# Side-chain edits in a minibinder against glutathione peroxidase

The target is a eukaryotic glutathione peroxidase.

Target sequence: MLAHGARAFRTNSRFFLPFTLFSSSANAQSSNPSARQLREMSVKNRVESTISENKVVVFSKSYCPYCRRAKSLFATEFPETEVTVVELDEDSEGSDIQAYLAQKTGQSTVPNIFINQKHIGGSDDLAGLNRVGGVKKLLL

Starting minibinder sequence: MSEEELAELIEKAVAEELLKRYNVKAESAYIQWVKLEEEGYIKVRVFALRDKPGGKWDFLAIIMRFKLEGDKLKFVEAYAEQTKSQ

Backbone model:
């Protein structure tokens, strides 16, 4: 259970992340922009604005234990830091946002965490980066 | 070899290349993921915090590739995906 080995290098000591890169799903075809194409562009703009305008963004699902763990880390260790949370299960664009994030980052899972516009990864990645002092540095 | 032995081998190889190529100590880095590829290739993504003069620092996301030959890892390549100074 714990199994993280040498602290600086072993956050994900299993040799595969739950998800690998590679997302290439979107194919859009029409003689004019479809409603889907317009929605996809609107979602892209929203996600990019959210990431660029906020120091910490957690794309989350309200029922997810890993999401709760990530939010708790910020609340406990960085209580002065504003954390922007987008609960995808409670958002009308949630599934489109998650699809865009998978395309953008190669990560289709939640939590999907950005600090200072950098893609950090999920809960385990946040914890690992925190152990080497990286979260504090990115927040400064 | 066992998964644990391979993990230790990877950690040592990554630490060596971080210091050699990027002047980053292992305790200032975090291996995000390891991906085993065909023919014994291993791809690793590493977050690294590199100190710079004047109290400044870089945050690096580095891709490294190694090839497992027998019980040894041979370095293939490394490159930074993005670099930011603070």
């Amino acid at each position: 259970m714990l199994a993280h080995g040498a602290r600086a290098f072993r956050t994900n000591s299993r040799f595969f992340l739950p998800f690998t890169l590679f997302s290439s799903s979107a194919n859009a075809q029409s003689s004019n922009p479809s409603a889907r194409q317009l929605r996809e562009m609107s979602v892209k703009n929203r996600v990019e604005s959210t990431i660029s305008e906020n120091k910490v963004v957690v794309f989350s699902k309200s029922y997810c234990p890993y999401c709760r763990r990530a939010k708790s880390l910020f609340a406990t260790e960085f209580p002065e830091t504003e954390v922007t949370v987008v609960e995808l299960d409670e958002d009308s664009e949630g599934s489109d946002i998650q699809a865009y994030l998978a395309q953008k980052t190669g990560q289709s899972t939640v939590p999907n965490i950005f600090i200072n516009q950098k893609h950090i990864g999920g809960s385990d990645d946040l914890a690992g980066l925190n152990r080497v002092g990286g979260v504090k540095k990115l927040l400064l | 070899m066992s998964e644990e032995e391979l993990a230790e081998l990877i950690e040592k190889a990554v630490a060596e290349e971080l210091l050699k190529r990027y002047n980053v100590k292992a305790e200032s880095a975090y291996i995000q993921w390891v991906k085993l590829e065909e023919e014994g290739y291993i791809k690793v993504r590493v977050f690294a915090l590199r100190d710079k003069p004047g109290g400044k620092w870089d945050f690096l996301a580095i891709i490294m590739r190694f090839k497992l030959e027998g019980d040894k890892l041979k370095f293939v390549e490394a490159y930074a995906e993005q670099t930011k100074s603070q």

All structures and effects described here are computational predictions, evaluated at the binding interface rather than measured.

## Round 1: Glu37Leu

Glu37Leu, in the binder's first strand, is predicted to be tolerated. Neither side chain touches the target steadily. The pose shifts, bringing binder Ala7 against target Phe9 but breaking binder Tyr30's hydrogen bond to the backbone of target Asp124. The starting design remains the baseline.

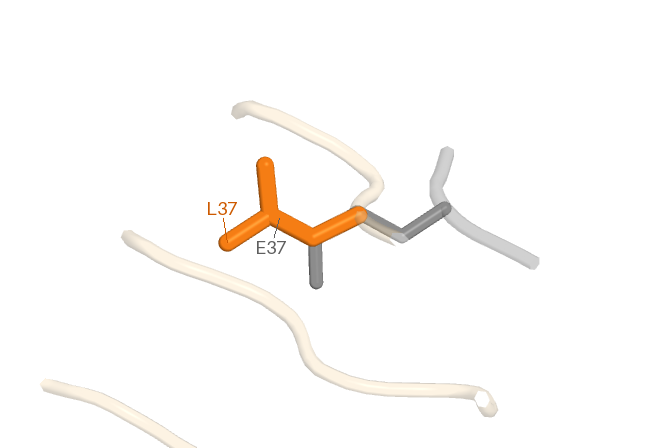
Glu37Leu, with no target residue near enough to draw; close-ups show old side chains in gray, new ones in orange and target residues in blue. Each close-up shows one of several predicted models, with close polar atoms joined by dashes; only those that persist from model to model count as bonds in the text.

## Round 2: Ser28Lys and Gln32Arg

This pair is expected to reduce affinity and is dropped. Binder Ser28, in a loop, grazes target Val132, while Gln32 hydrogen-bonds to the backbone of target Ile120 and rests against Asp125. A longer arginine might disrupt that bond, but the variant cannot be placed reliably.

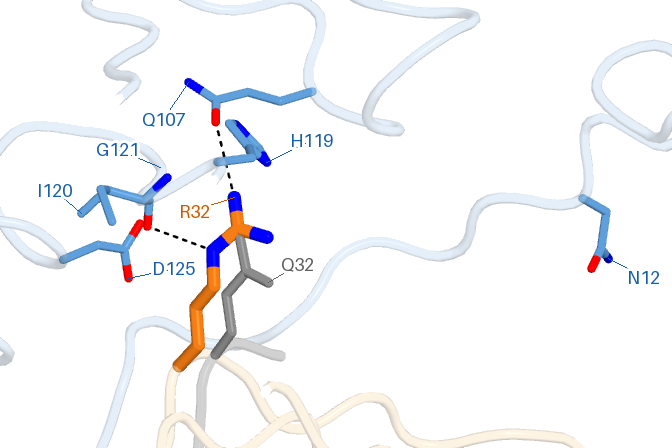
Gln32Arg near target Ile120, Gly121 and Asp125.

## Round 3: Ser28Lys and Leu36Phe

Together, Ser28Lys and Leu36Phe are predicted to be damaging. Binder Leu36, in the first strand, has no stable contact to lose, and the new pose is uncertain. Ser28Lys recurs from round 2, but is not isolated. The baseline stands.

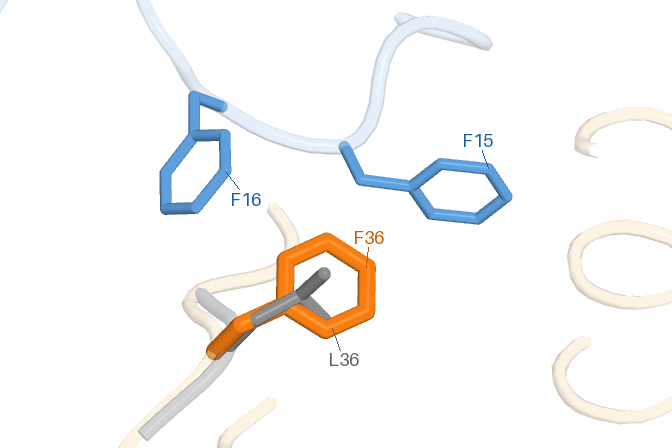
Leu36Phe laid onto the earlier pose, with target Phe15 and Phe16.

## Round 4: Glu37Leu and Lys84Ile

These edits are expected to leave affinity about unchanged, and neither is kept. In a shifted pose, binder Leu37 again stays clear, while Ile84 in the fifth strand leans on target Lys118 as the lysine did. That contact may depend more on hydrocarbon than on charge.

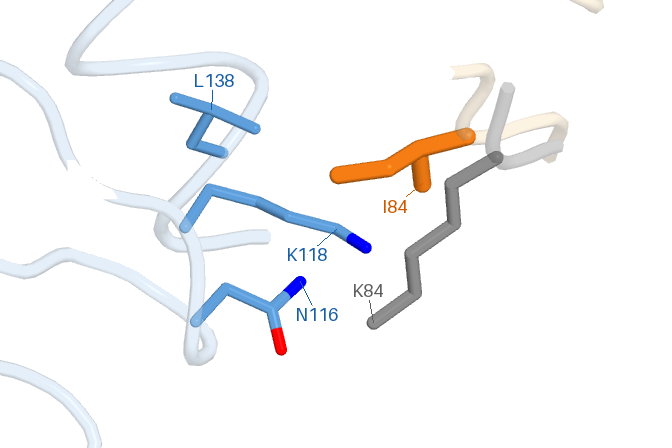
Lys84Ile with target Asn116, Lys118 and Leu138.

## Round 5: Glu27Asp, Ile31Tyr and Phe47Leu

The three edits are predicted to be tolerated, without displacing the baseline. Originally, the binder's loop residue Glu27 brushes target Val132, Ile31 makes no lasting contact, and second-strand Phe47 covers target Ile120 and Leu129. Leucine preserves the hydrophobic character, though an unreliable pose leaves its fit in doubt.

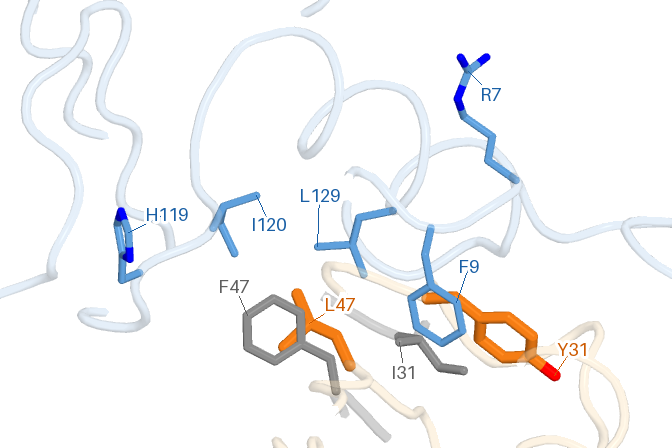
Ile31Tyr and Phe47Leu with target Arg7, Phe9, Ile120 and Leu129.

## Round 6: Glu11Ile and Tyr30Asn

Glu11Ile with Tyr30Asn is expected to reduce affinity and is discarded. The binder's helical Glu11 has no steady partner, but first-strand Tyr30 hydrogen-bonds to target Asp125 and the Asp124 backbone, and lies against Asp125 and Gly128. Asparagine probably lacks the necessary reach and surface, although no dependable pose confirms this.

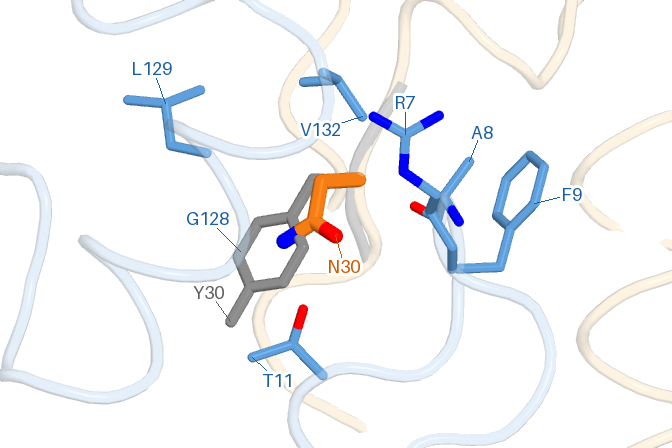
Tyr30Asn laid onto the earlier pose, near target Gly128, Leu129 and Val132.

## Round 7: Leu18Phe and Gln32Glu

This combination is predicted to be damaging, so the baseline holds. Binder Leu18, in the helix, has no persistent target contact. Glutamate at position 32 removes a hydrogen-bond donor and could put negative charge beside target Asp125. The explanation is tentative, since the pose is unresolved and two residues change.

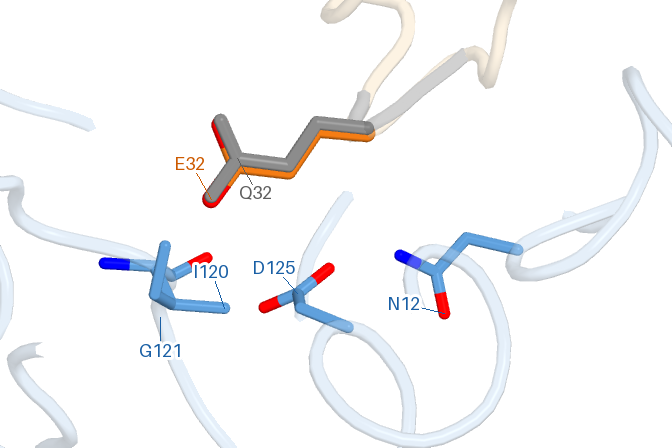
Gln32Glu laid onto the earlier pose, with target Ile120, Gly121 and Asp125.

## Round 8: Glu3Tyr, Lys84Val and Gln86Val

These three edits are expected to reduce affinity and are set aside. In the baseline, helical Glu3 makes no steady contact, Lys84 meets target Lys118, and Gln86 skims target Leu140. Valine may be too short where isoleucine is tolerated at position 84, but no trustworthy pose emerges.

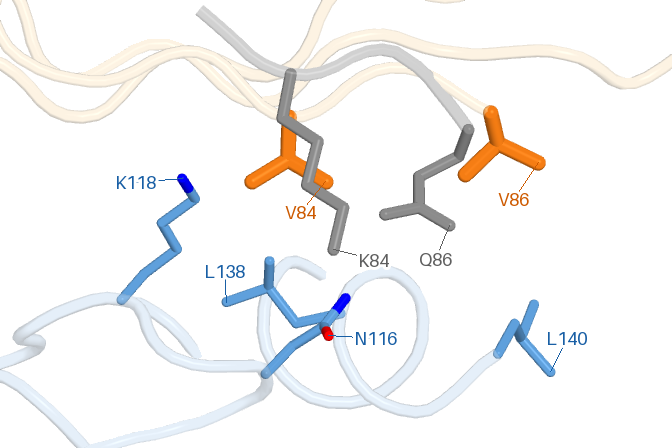
Lys84Val and Gln86Val with target Lys118, Leu138 and Leu140.

## Round 9: Lys35Gly and Leu36Phe

The predicted effect of these first-strand edits is neutral, and neither is retained. Position 35 stays unengaged, while binder Phe36 gains a glancing contact with target Phe9. The shifted pose also costs binder Tyr30 its bond to the target's Asp124 backbone.

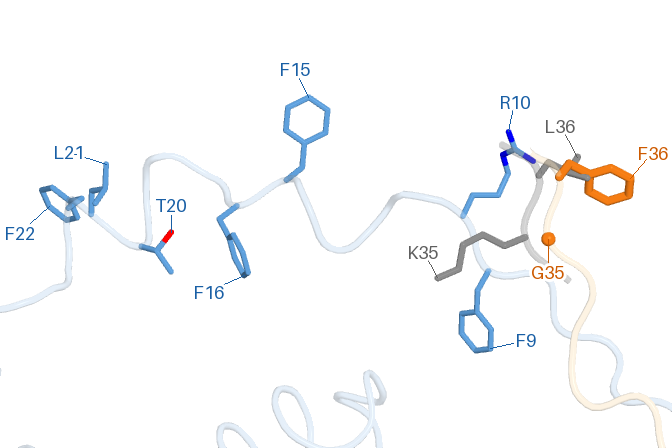
Leu36Phe and Lys35Gly near target Phe9, Phe15 and Phe16.

## Round 10: Glu3Gly and Lys35Arg

Glu3Gly and Lys35Arg are predicted to be tolerated. The pose moves, but neither binder position engages the target before or after, which plausibly explains the indifference. The baseline is unchanged.

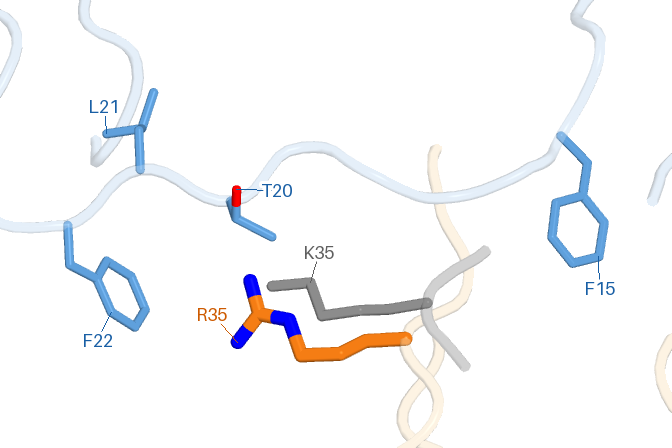
Lys35Arg with target Phe15, Thr20, Leu21 and Phe22.

## Round 11: Ala7Tyr and Tyr30Asn

Pairing Ala7Tyr with Tyr30Asn is expected to reduce affinity, and the pair is rejected. Binder Ala7, in the helix, has no regular contact, and the variant's placement is uncertain. A second setback involving Tyr30Asn suggests that the tyrosine's ring and hydroxyl matter, without isolating them.

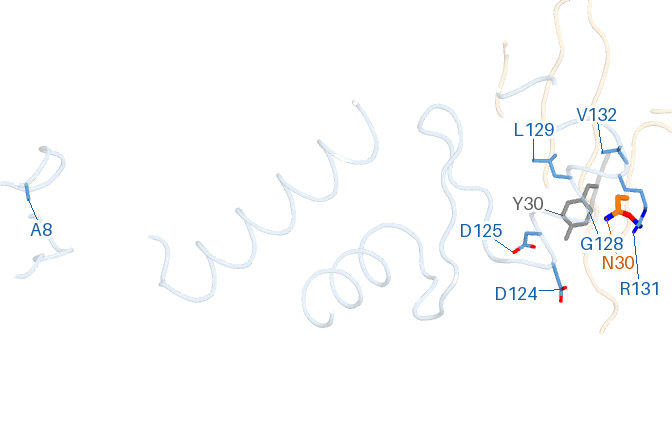
Tyr30Asn near target Asp124, Asp125 and Gly128.

## Round 12: Trp33Ser and Leu36Phe

This first-strand pair is expected to enhance affinity greatly and becomes the baseline. Position 33 has no steady contact either way, but in a shifted pose binder Phe36 nestles against the hydrophobic target residues Leu17 and Phe19. Binder Tyr30 and Gln32 lose their bonds to the backbones of target Asp124 and Ile120, respectively. Because Leu36Phe brings no gain in rounds 3 and 9, removing the bulky tryptophan may help permit this arrangement.

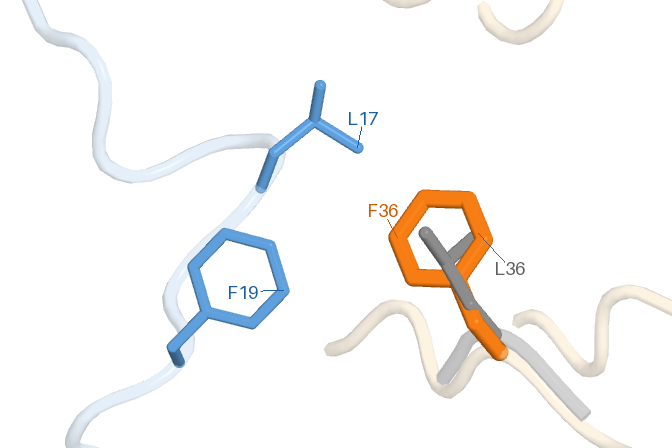
Leu36Phe with target Leu17 and Phe19, the old binder laid onto the new pose.

## Round 13: Ala29Phe, Ser33Tyr and Phe59Met

These edits are predicted to be severely damaging and are not adopted. In the baseline, Ala29 only grazes target Val132, Ser33 is unengaged, and third-strand Phe59 spans target Lys118, Leu129 and Leu138. Losing that ring or adding bulk to the first strand could be responsible; no credible pose distinguishes them.

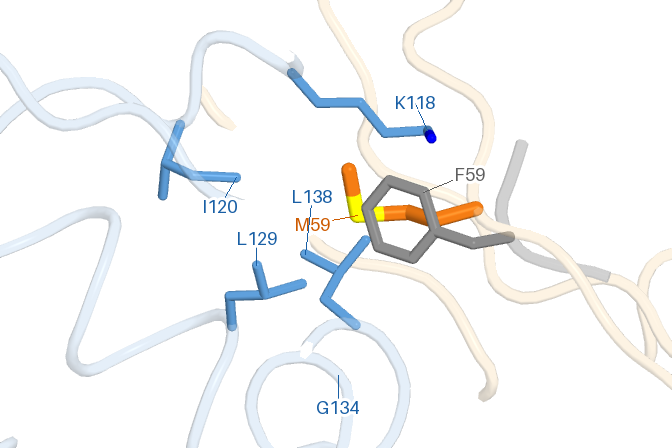
Phe59Met among target Lys118, Ile120, Leu129 and Leu138.

## Round 14: Glu8Lys, Ser28Lys and Glu37Leu

The trio is predicted to be advantageous and forms the new baseline. The pose shifts, yet none of these helix, loop and strand positions holds a target contact before or after, so contacts do not explain the gain. Ser28Lys is evidently not harmful in every context.

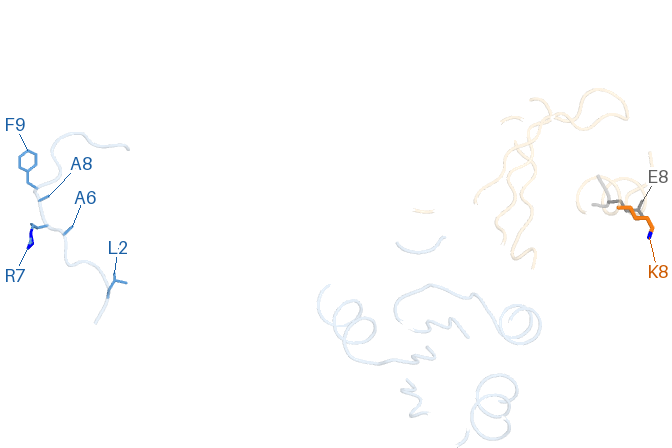
Glu8Lys near target Leu2, Arg7 and Phe9.

## Round 15: Ala61Asp

Ala61Asp is expected to enhance affinity and is carried forward. The third-strand alanine has no steady contact, whereas aspartate packs against target Lys118 and forms a salt bridge with it, the likely source of the gain. As the pose adjusts, binder Gln32 exchanges its contacts with target Asp125 for the Ile120 backbone bond. Binder Arg45 also approaches target Lys118, a repulsion the aspartate may soften.

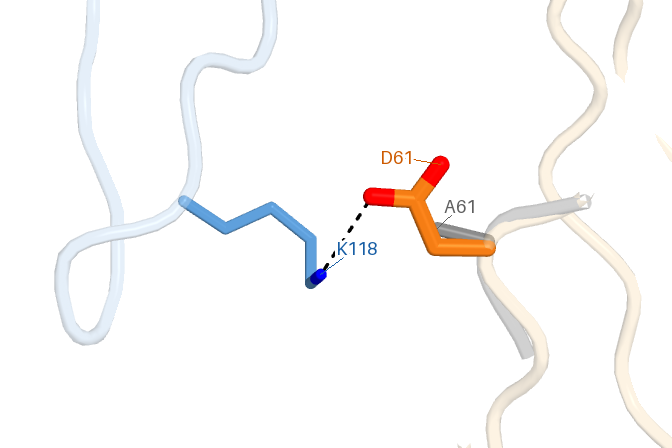
Ala61Asp with target Lys118, the old binder laid onto the new pose.

## Round 16: Lys35Gly and Phe36Val

Lys35Gly with Phe36Val is predicted to be advantageous, and both enter the baseline. By now binder Phe36 has no stable contact; valine lightly touches target Phe9 and Thr11, while position 35 remains unengaged. Elsewhere, binder Lys84 gains packing against target Leu138 and Leu140 and a hydrogen bond to the latter's backbone, so the benefit may be indirect.

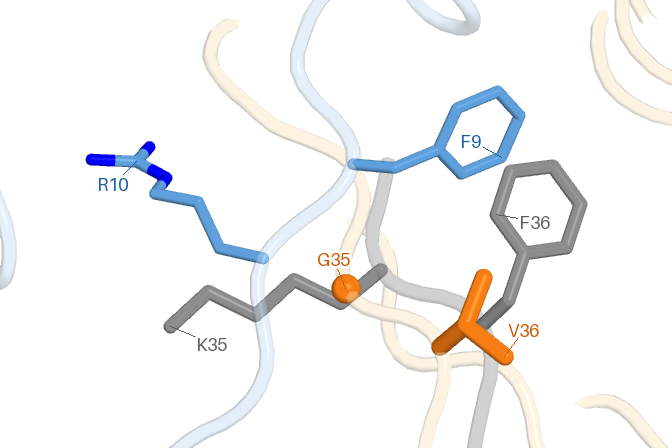
Phe36Val and Lys35Gly with target Phe9 and Arg10.

## Round 17: Glu27Gln and Ile31Gln

These edits are expected to leave affinity much the same and are not kept. Binder position 27 still brushes target Val132 but no longer Met1, and polar Gln31 gives up isoleucine's packing on target Leu2. New contacts, binder Tyr30 with target Leu129 and binder Trp57 with target Leu140, may compensate.

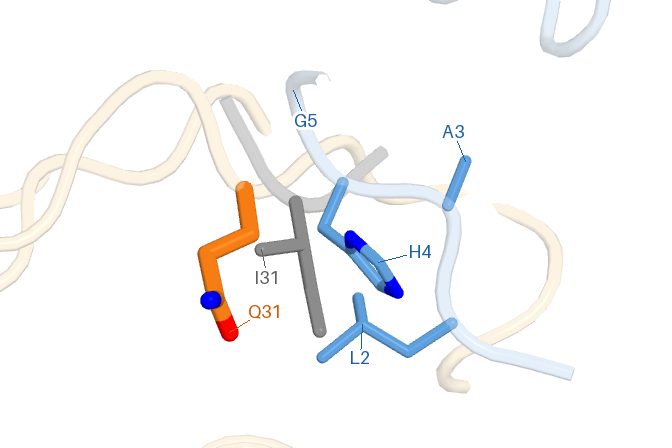
Ile31Gln near target Leu2, Ala3, His4 and Gly5.

## The final design and what the target favors

The best design is that of round 16, carrying Glu8Lys, Ser28Lys, Trp33Ser, Lys35Gly, Leu36Val, Glu37Leu and Ala61Asp. Its interface is confidently modelled, and its predicted affinity far exceeds that of the starting design.

Final sequence: MSEEELAKLIEKAVAEELLKRYNVKAEKAYIQSVGVLEEGYIKVRVFALRDKPGGKWDFLDIIMRFKLEGDKLKFVEAYAEQTKSQ

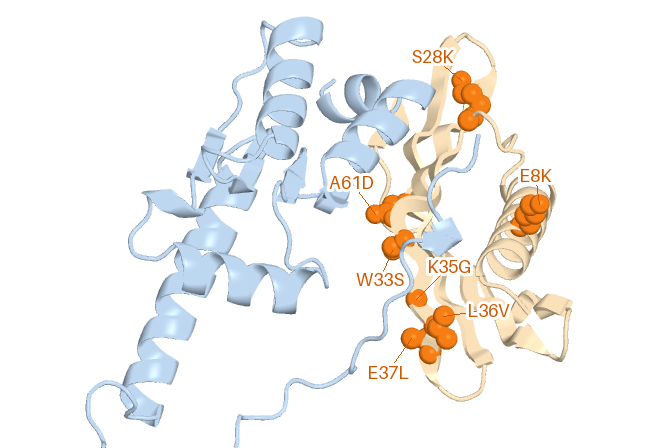
The final complex, with the target pale blue, the binder pale orange and side chains that differ from the start as orange spheres.

The predictions favor a hydrophobic sheet face, with binder Phe47, Leu49, Trp57 and Phe59 covering target Ile120, Leu129, Gly134, Leu138 and the stems of Lys118 and Lys137. Around it, they favor an acidic residue at binder position 61 opposite target Lys118, the only gain traced to a single edit. They also favor tyrosine at 30 for target Asp125 and Gly128, glutamine at 32 for the Ile120 backbone, and a long side chain at 84 reaching Leu140. At the target's N-terminal end, binder Glu11, Val14 and Ile31 surround Leu2, and binder Val34 pairs backbone to backbone with Phe9.

On the evidence of combined edits, the predictions argue against shortening binder Tyr30, charging position 32, or replacing Phe59 while adding aromatic bulk at 29 and 33.